Designing an antibody against Archease

The target is Archease from an Elusimicrobiota bacterium: MKRFEVVEHTADVGILVYGKNLPELFENAPFGMFSILVEDLLEKVKPLEKIEIQVDGVDFESLLVNFLNELVFLFSARKMLFVDFKVLSLEKYFVKAEVFGEKIDPTRHKLNFEIKSATYHNLKIEKVDDTWRCQIIFDV

The starting antibody Fv, numbered sequentially along each chain, is: VH: QVQLVESGGGLIQPGGSLRLSCAASGFKLSKLGMSWVRQAPGKGLEWVSVISILSTTHYADSVKGRFTISRDNSKNTLYLQMNSLRAEDTAVYYCARGKFGQPGLAYWGQGTLVTVSS VL: QSALTQPPSASGSPGQSVTISCTGTSSDIGNYDYVSWYQQHPGKAPKLMIYEVSNRPSGVPDRFSGSKSGNTASLTVSGLQAEDEADYYCSSQIGNVGSYVFGGGTKLTVL

Folding the sequences together gives this model.
Amino acid sequence: MKRFEVVEHTADVGILVYGKNLPELFENAPFGMFSILVEDLLEKVKPLEKIEIQVDGVDFESLLVNFLNELVFLFSARKMLFVDFKVLSLEKYFVKAEVFGEKIDPTRHKLNFEIKSATYHNLKIEKVDDTWRCQIIFDV
Amino acid sequence: QVQLVESGGGLIQPGGSLRLSCAASGFKLSKLGMSWVRQAPGKGLEWVSVISILSTTHYADSVKGRFTISRDNSKNTLYLQMNSLRAEDTAVYYCARGKFGQPGLAYWGQGTLVTVSS
Amino acid sequence: QSALTQPPSASGSPGQSVTISCTGTSSDIGNYDYVSWYQQHPGKAPKLMIYEVSNRPSGVPDRFSGSKSGNTASLTVSGLQAEDEADYYCSSQIGNVGSYVFGGGTKLTVL
């Protein structure tokens, strides 16, 4: 099953994320985000450091946005890139995850753009034909 | 304020080449997808090409292999290289872009006329 | 590729409403909400009137409204005014990435 698809409009960039269940959707969302941010993510970013993430929300949509924006904070403020994502627990409305990556190295990592945030624009987590999906549009 | 100014149009013989430019101001071209749209005299709008934020390019079938979209971010300028021109390529060529959260083409230049005639 | 079908013309009297249709396929209008509508006066660049099926950009009067049902999108212009006389084009993105397609255009005449 495809983890995500790129969504591109004339002024927007985003992803359409898939998962067989909500924990997998929450793993595939940040994978998609970093995959469009970094050229050749799987080849260029190494899972050298582990960071534990815990966030909450008021529904699953806000939980996902808060989760992604914590990772955007780590990217922008701590200069980290992530390549692997493991959801340890997902509840209404709380997620605990381990994320794996490394500090940005300009000699190895080429960024396509700087991401400011994941947004709520048309965000809806839905189940279609036994597959969970959502579209996430980024502010860049 | 966002401005788009096309240039490089003119009269050319079939088989010739032209490069259109679109000078952008009020925003950075590298942060947005950009499109070329054309309109033959007295006819409707036809999408020609797009270059995405990710620099992925797409073309209408009618121009694929003959036209190349590109941009020079240091000059904040979008280009359309048109080769092997045909009479049916005669049109006003617009560059256009969207606005964040509005996937339609919110901003248009005034266009540049390309006439392909012997 | 796929083309969007519009009636070539439409007309109405001042103060009335006119609806212009735009019919595509599931690969553009049916499964996606990327329909836009453009107004074009003679000699001018197109102006975006509606995006994402039903949303108006700032500065577009609320007498312009959009909707869709199945593979057909609609632009309704209510309270017709003389300045509404123009060509109207629909467009859609094909899928989640790639190219746009335009309708053939509708000439709206205000009688």

The structures and binding effects that follow may be plausible, but all are computed and none is measured.

What happens with heavy-chain F100M and P103F? The starting design has no reliable pose, so neither old residue has known contacts. Predicted binding is reduced. The variant's placement is also uncertain, leaving no structural explanation.

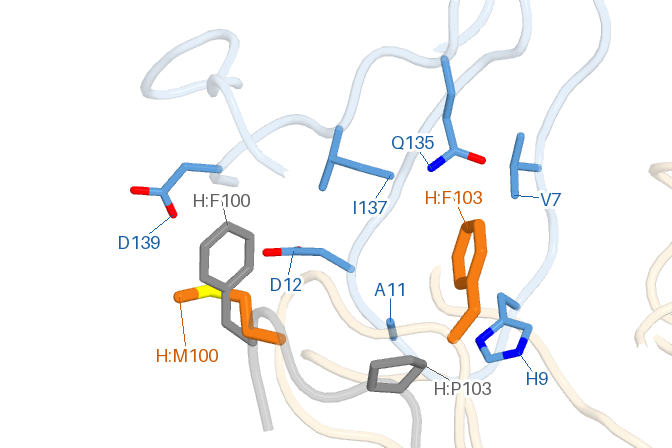
Heavy-chain F100M and P103F near target H9, D12 and D139, with old side chains gray, new ones orange and target residues blue. Only one of the repeated predictions is pictured each time, with dashes for its possible hydrogen bonds; the text counts only contacts that most of the models share.

How do heavy-chain L54R and G101D fare? Again, the old residues have no established partners. The pair scores below the start. No dependable pose emerges to show why, and both are dropped.

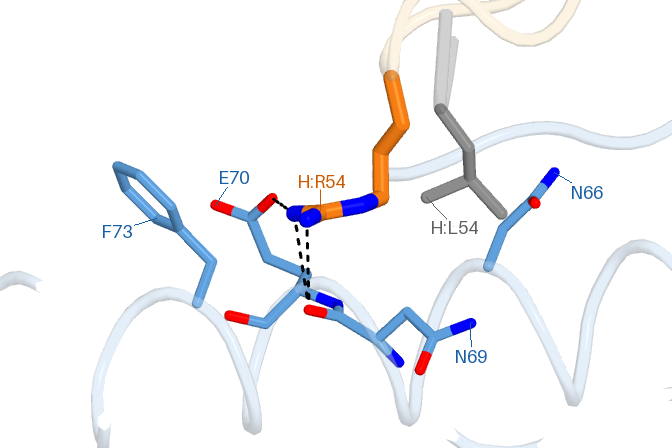
Heavy-chain L54R with target N66, N69, E70 and F73, the old binder laid onto the new pose.

What about heavy-chain S52T and F100K with light-chain Q93W and G95L, all still without known contacts? Predicted affinity increases, and this becomes the working design. A credible pose appears: heavy-chain T52 hydrogen-bonds to target E8, and heavy-chain K100 forms a salt bridge with target D139. Light-chain W93 lies against target V7, E8 and H9, and light-chain L95 against target E5. Pairing with acidic groups and covering an exposed strand probably both help, though no single replacement can be credited.

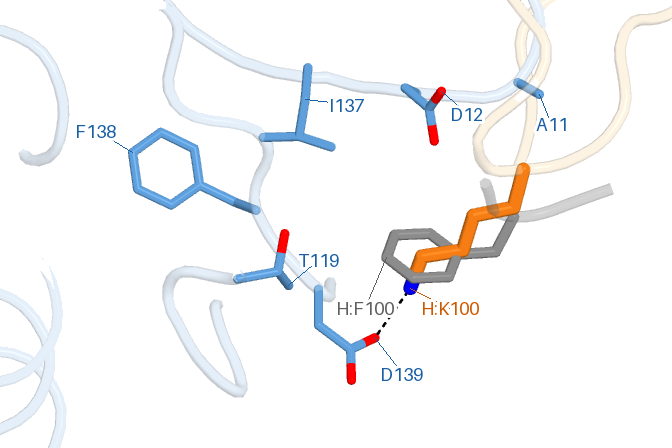
Heavy-chain F100K near target A11, D12 and D139.

What does heavy-chain G33D do? The glycine only grazes target T10. This lone replacement is predicted to impair binding severely. The pose becomes uncertain, perhaps because there is little room for a side chain here, especially an acidic one near target E8.

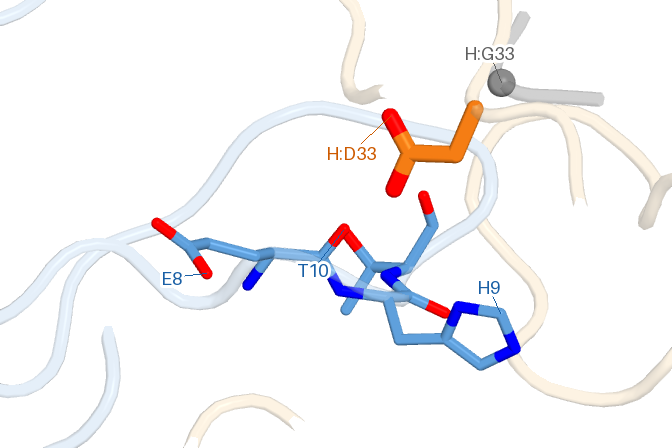
Heavy-chain G33D beside target E8, H9 and T10.

How does the design respond to heavy-chain T52R with light-chain Y34E and L95F? The threonine hydrogen-bonds to target E8, the tyrosine hydrogen-bonds to target Q135, and the leucine rests on target E5. Predicted affinity decreases sharply. No trustworthy pose remains; disturbing both hydrogen bonds may be costly, but the effects cannot be separated.

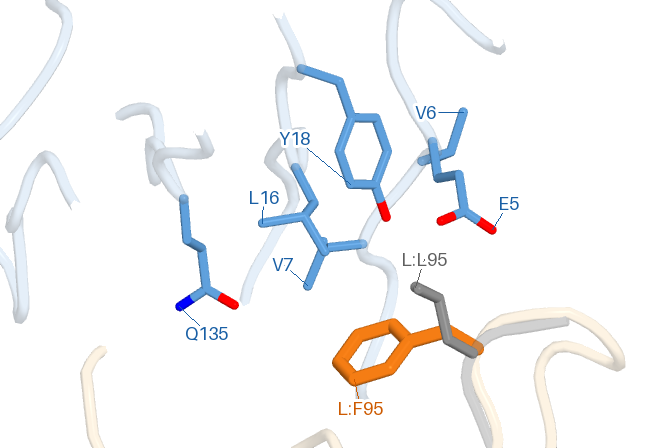
Light-chain L95F near target E5, V7 and L16, the variant laid onto the earlier design's pose.

What follows from heavy-chain G33N and P103E with light-chain L95N? The old residues brush target T10, lean on target H9 and cover target E5, respectively. The variant scores below the working design. Its placement is unresolved, but crowding at heavy-chain 33 and the loss of nonpolar packing are possible causes.

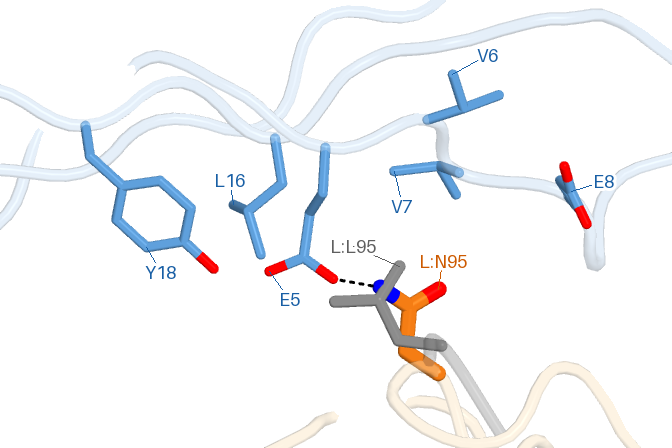
Light-chain L95N near target E5, V7 and Y18.

What is the effect of heavy-chain K100F and G101K with light-chain W93E? The lysine pairs with target D139, the glycine backbone bonds to target D12, and the tryptophan covers target V7, E8 and H9. Predicted binding is greatly reduced. The model cannot place the antibody, plausibly because a salt bridge is gone and an acid replaces the ring beside target E8.

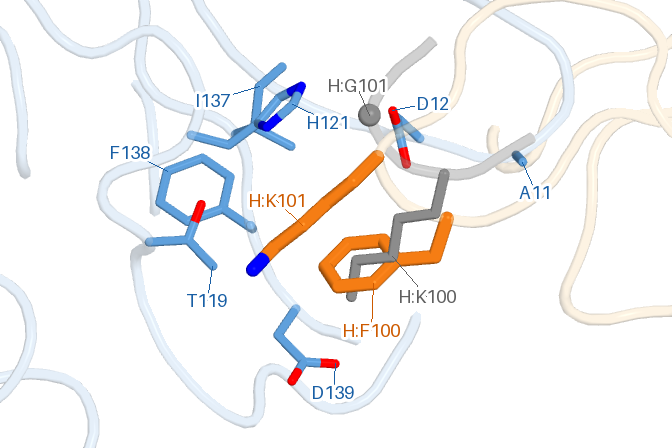
Heavy-chain K100F and G101K near target D12, H121 and D139.

What if heavy-chain K100F and light-chain W93E come with light-chain L95I instead? This alters the same contacts at target D139 and V7 to H9, plus the leucine's contact with target E5. The result scores far below the working design. The pose is again uncertain, and suspicion falls on the shared replacements, although neither is tested alone.

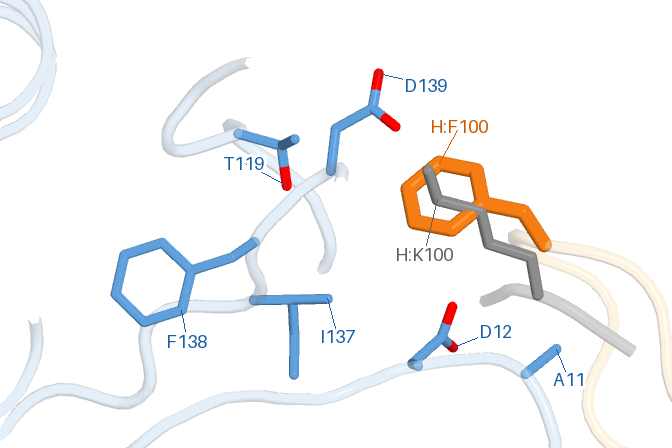
Heavy-chain K100F near target A11, I137 and D139.

How does light-chain V97T perform? The valine has no consistent contact with the target. Predicted binding is improved, and the replacement is kept. Threonine makes no consistent contact either, so the interface does not explain the gain.

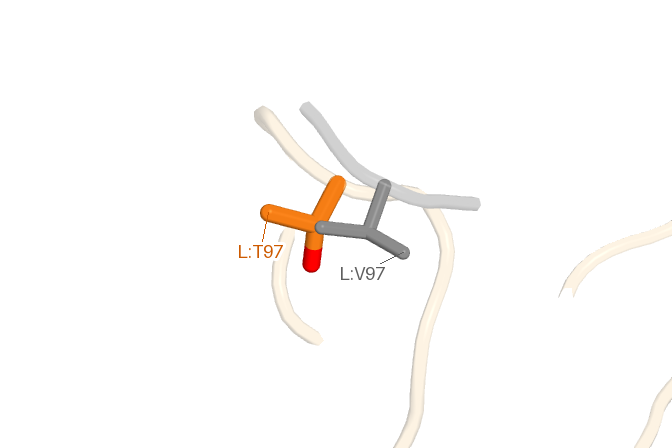
Light-chain V97T, with no target residue close enough to draw.

What comes of heavy-chain G101H and L105W? The glycine backbone bonds to target D12, while the leucine has no regular partner. Predicted affinity increases, and both are carried forward. H101 keeps that bond, adds a side-chain bond to D12, and meets target H121 through packing and a backbone bond. W105 settles against target T10. Nearby, heavy-chain G104 gains a backbone bond to T10, and heavy-chain L54 trades target N112 for V13. The larger side chains probably fill unused space around the target's T10 to D12 turn.

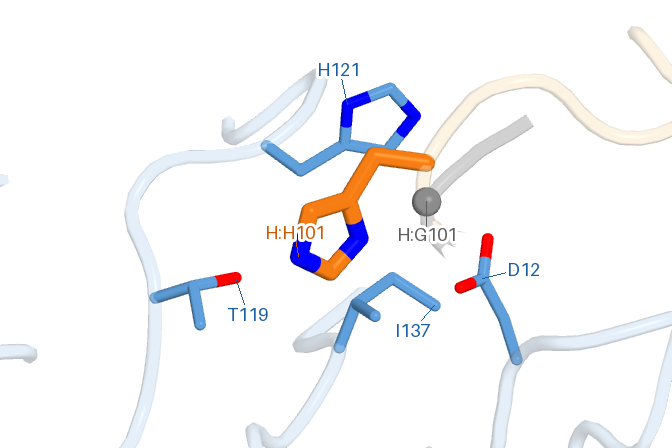
Heavy-chain G101H near target D12, H121 and I137.

Where do heavy-chain L54R and G104D with light-chain Y32A lead? The leucine sits against target E8, V13 and F113, the glycine backbone bonds to target T10, and the tyrosine touches target L16. The combination is predicted to impair binding heavily. Confidence in the pose disappears, perhaps because hydrophobic contacts are stripped away and a closely fitted glycine gains a side chain.

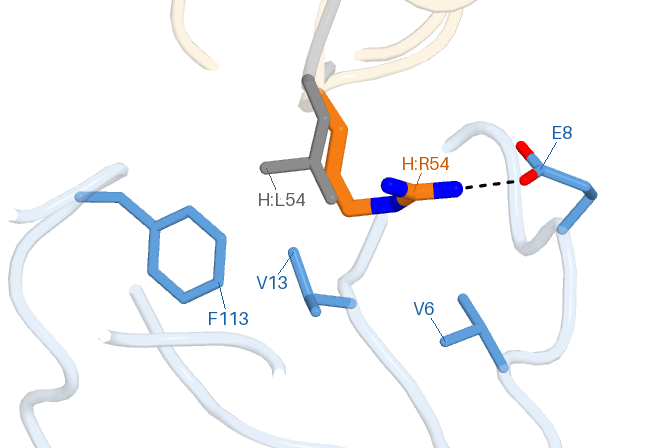
Heavy-chain L54R near target E8, V13 and F113.

How do heavy-chain T57I and H101R work with light-chain W93Y? The threonine has no lasting contact, the histidine engages target D12 and H121, and the tryptophan covers target V7 to H9. This variant scores above the working design and replaces it. R101 forms salt bridges with target D12 and D139 and lies against target H121 and I137. Y93 hydrogen-bonds to the target E8 backbone and still covers E8 and H9, while light-chain L95 picks up target V7. I57 stays out of steady contact. The new polar pairings are the likeliest source of the gain.

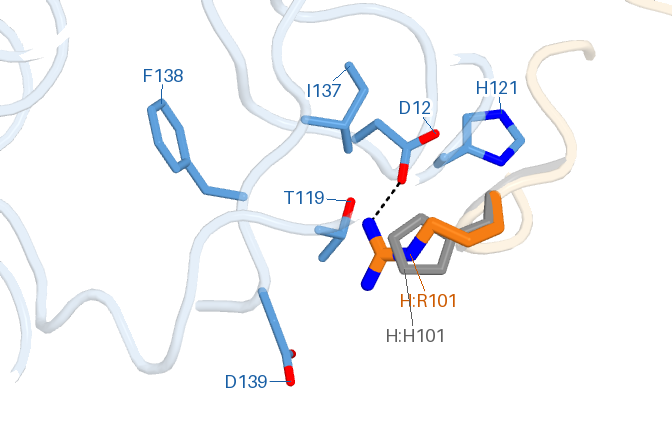
Heavy-chain H101R near target D12, H121, I137 and D139.

What happens with heavy-chain R101S and light-chain Y32H, E52G and Y93F? The arginine bridges target D12 and D139, Y32 touches target L16, E52 bonds to target H121, and Y93 bonds to the target E8 backbone. Predicted affinity decreases steeply. S101 has backbone bonds to D12 and H121 but no salt bridges. H32 only skims target L16 and R133, G52 loses its partner, and F93, lacking the hydroxyl, retains only target H9. These losses probably add up.

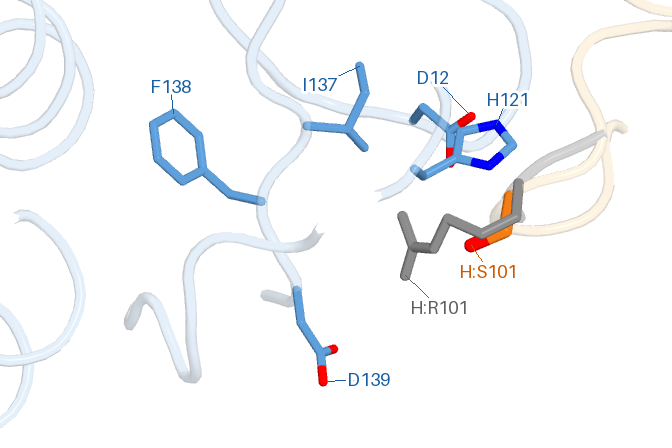
Heavy-chain R101S near target D12, H121 and D139.

What do heavy-chain G33V and G98F do? G33 now shares a backbone-to-backbone hydrogen bond with target T10, and G98 lightly touches target T10 and A11. Predicted binding is much reduced. V33 loses that bond and merely grazes target E8. F98 gains packing on target H9 and A11, but heavy-chain T52 and L54 both lose contacts with E8. The added bulk seems to shift the loops out of their close fit.

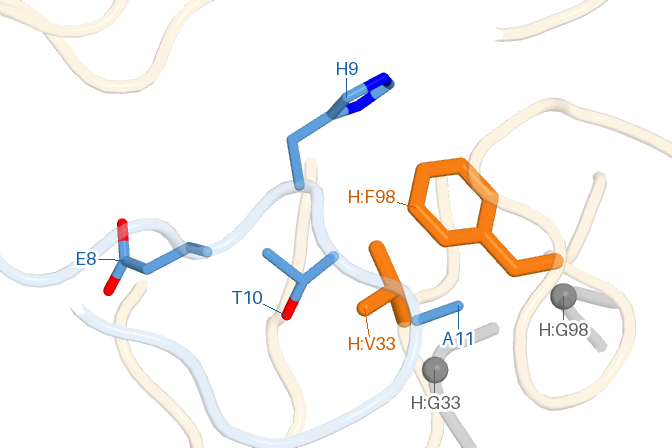
Heavy-chain G33V and G98F beside target E8, H9, T10 and A11.

The best design comes from round twelve, scoring far above the start with a confidently modelled interface. It carries heavy-chain S52T, T57I, F100K, G101R and L105W, and light-chain Q93Y, G95L and V97T: VH: QVQLVESGGGLIQPGGSLRLSCAASGFKLSKLGMSWVRQAPGKGLEWVSVITILSTIHYADSVKGRFTISRDNSKNTLYLQMNSLRAEDTAVYYCARGKKRQPGWAYWGQGTLVTVSS VL: QSALTQPPSASGSPGQSVTISCTGTSSDIGNYDYVSWYQQHPGKAPKLMIYEVSNRPSGVPDRFSGSKSGNTASLTVSGLQAEDEADYYCSSYILNTGSYVFGGGTKLTVL

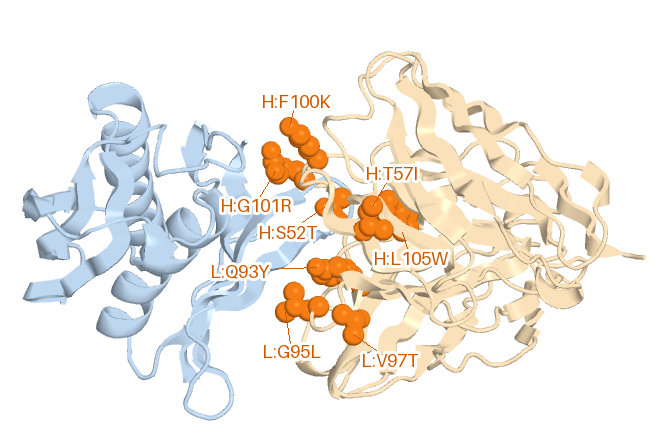
The final complex, with the target pale blue, the binder pale orange and side chains that differ from the start as orange spheres.

The predictions favor a binder that closely follows target E5 to V13 and pairs with its acidic groups. On the heavy chain, they favor arginine at 101 for target D12 and D139, threonines at 52 and 56 for E8, leucine at 54 for V13 and F113, proline at 103 for H9, and tryptophan at 105 for T10. Heavy-chain K100 also stays, though it ends up against target A11 without its earlier salt bridge. On the light chain, they favor tyrosines at 32, 34, 93 and 100 for target L16, Q135, E8 and H9, leucine at 95 for E5 and V7, and glutamate at 52 for H121.

Most of these preferences rest on grouped replacements or modelled contacts alone. With that caution, the predictions argue against side chains at heavy-chain glycines 33, 98 and 104, new acids near target E8, and charges in place of hydrophobic contacts.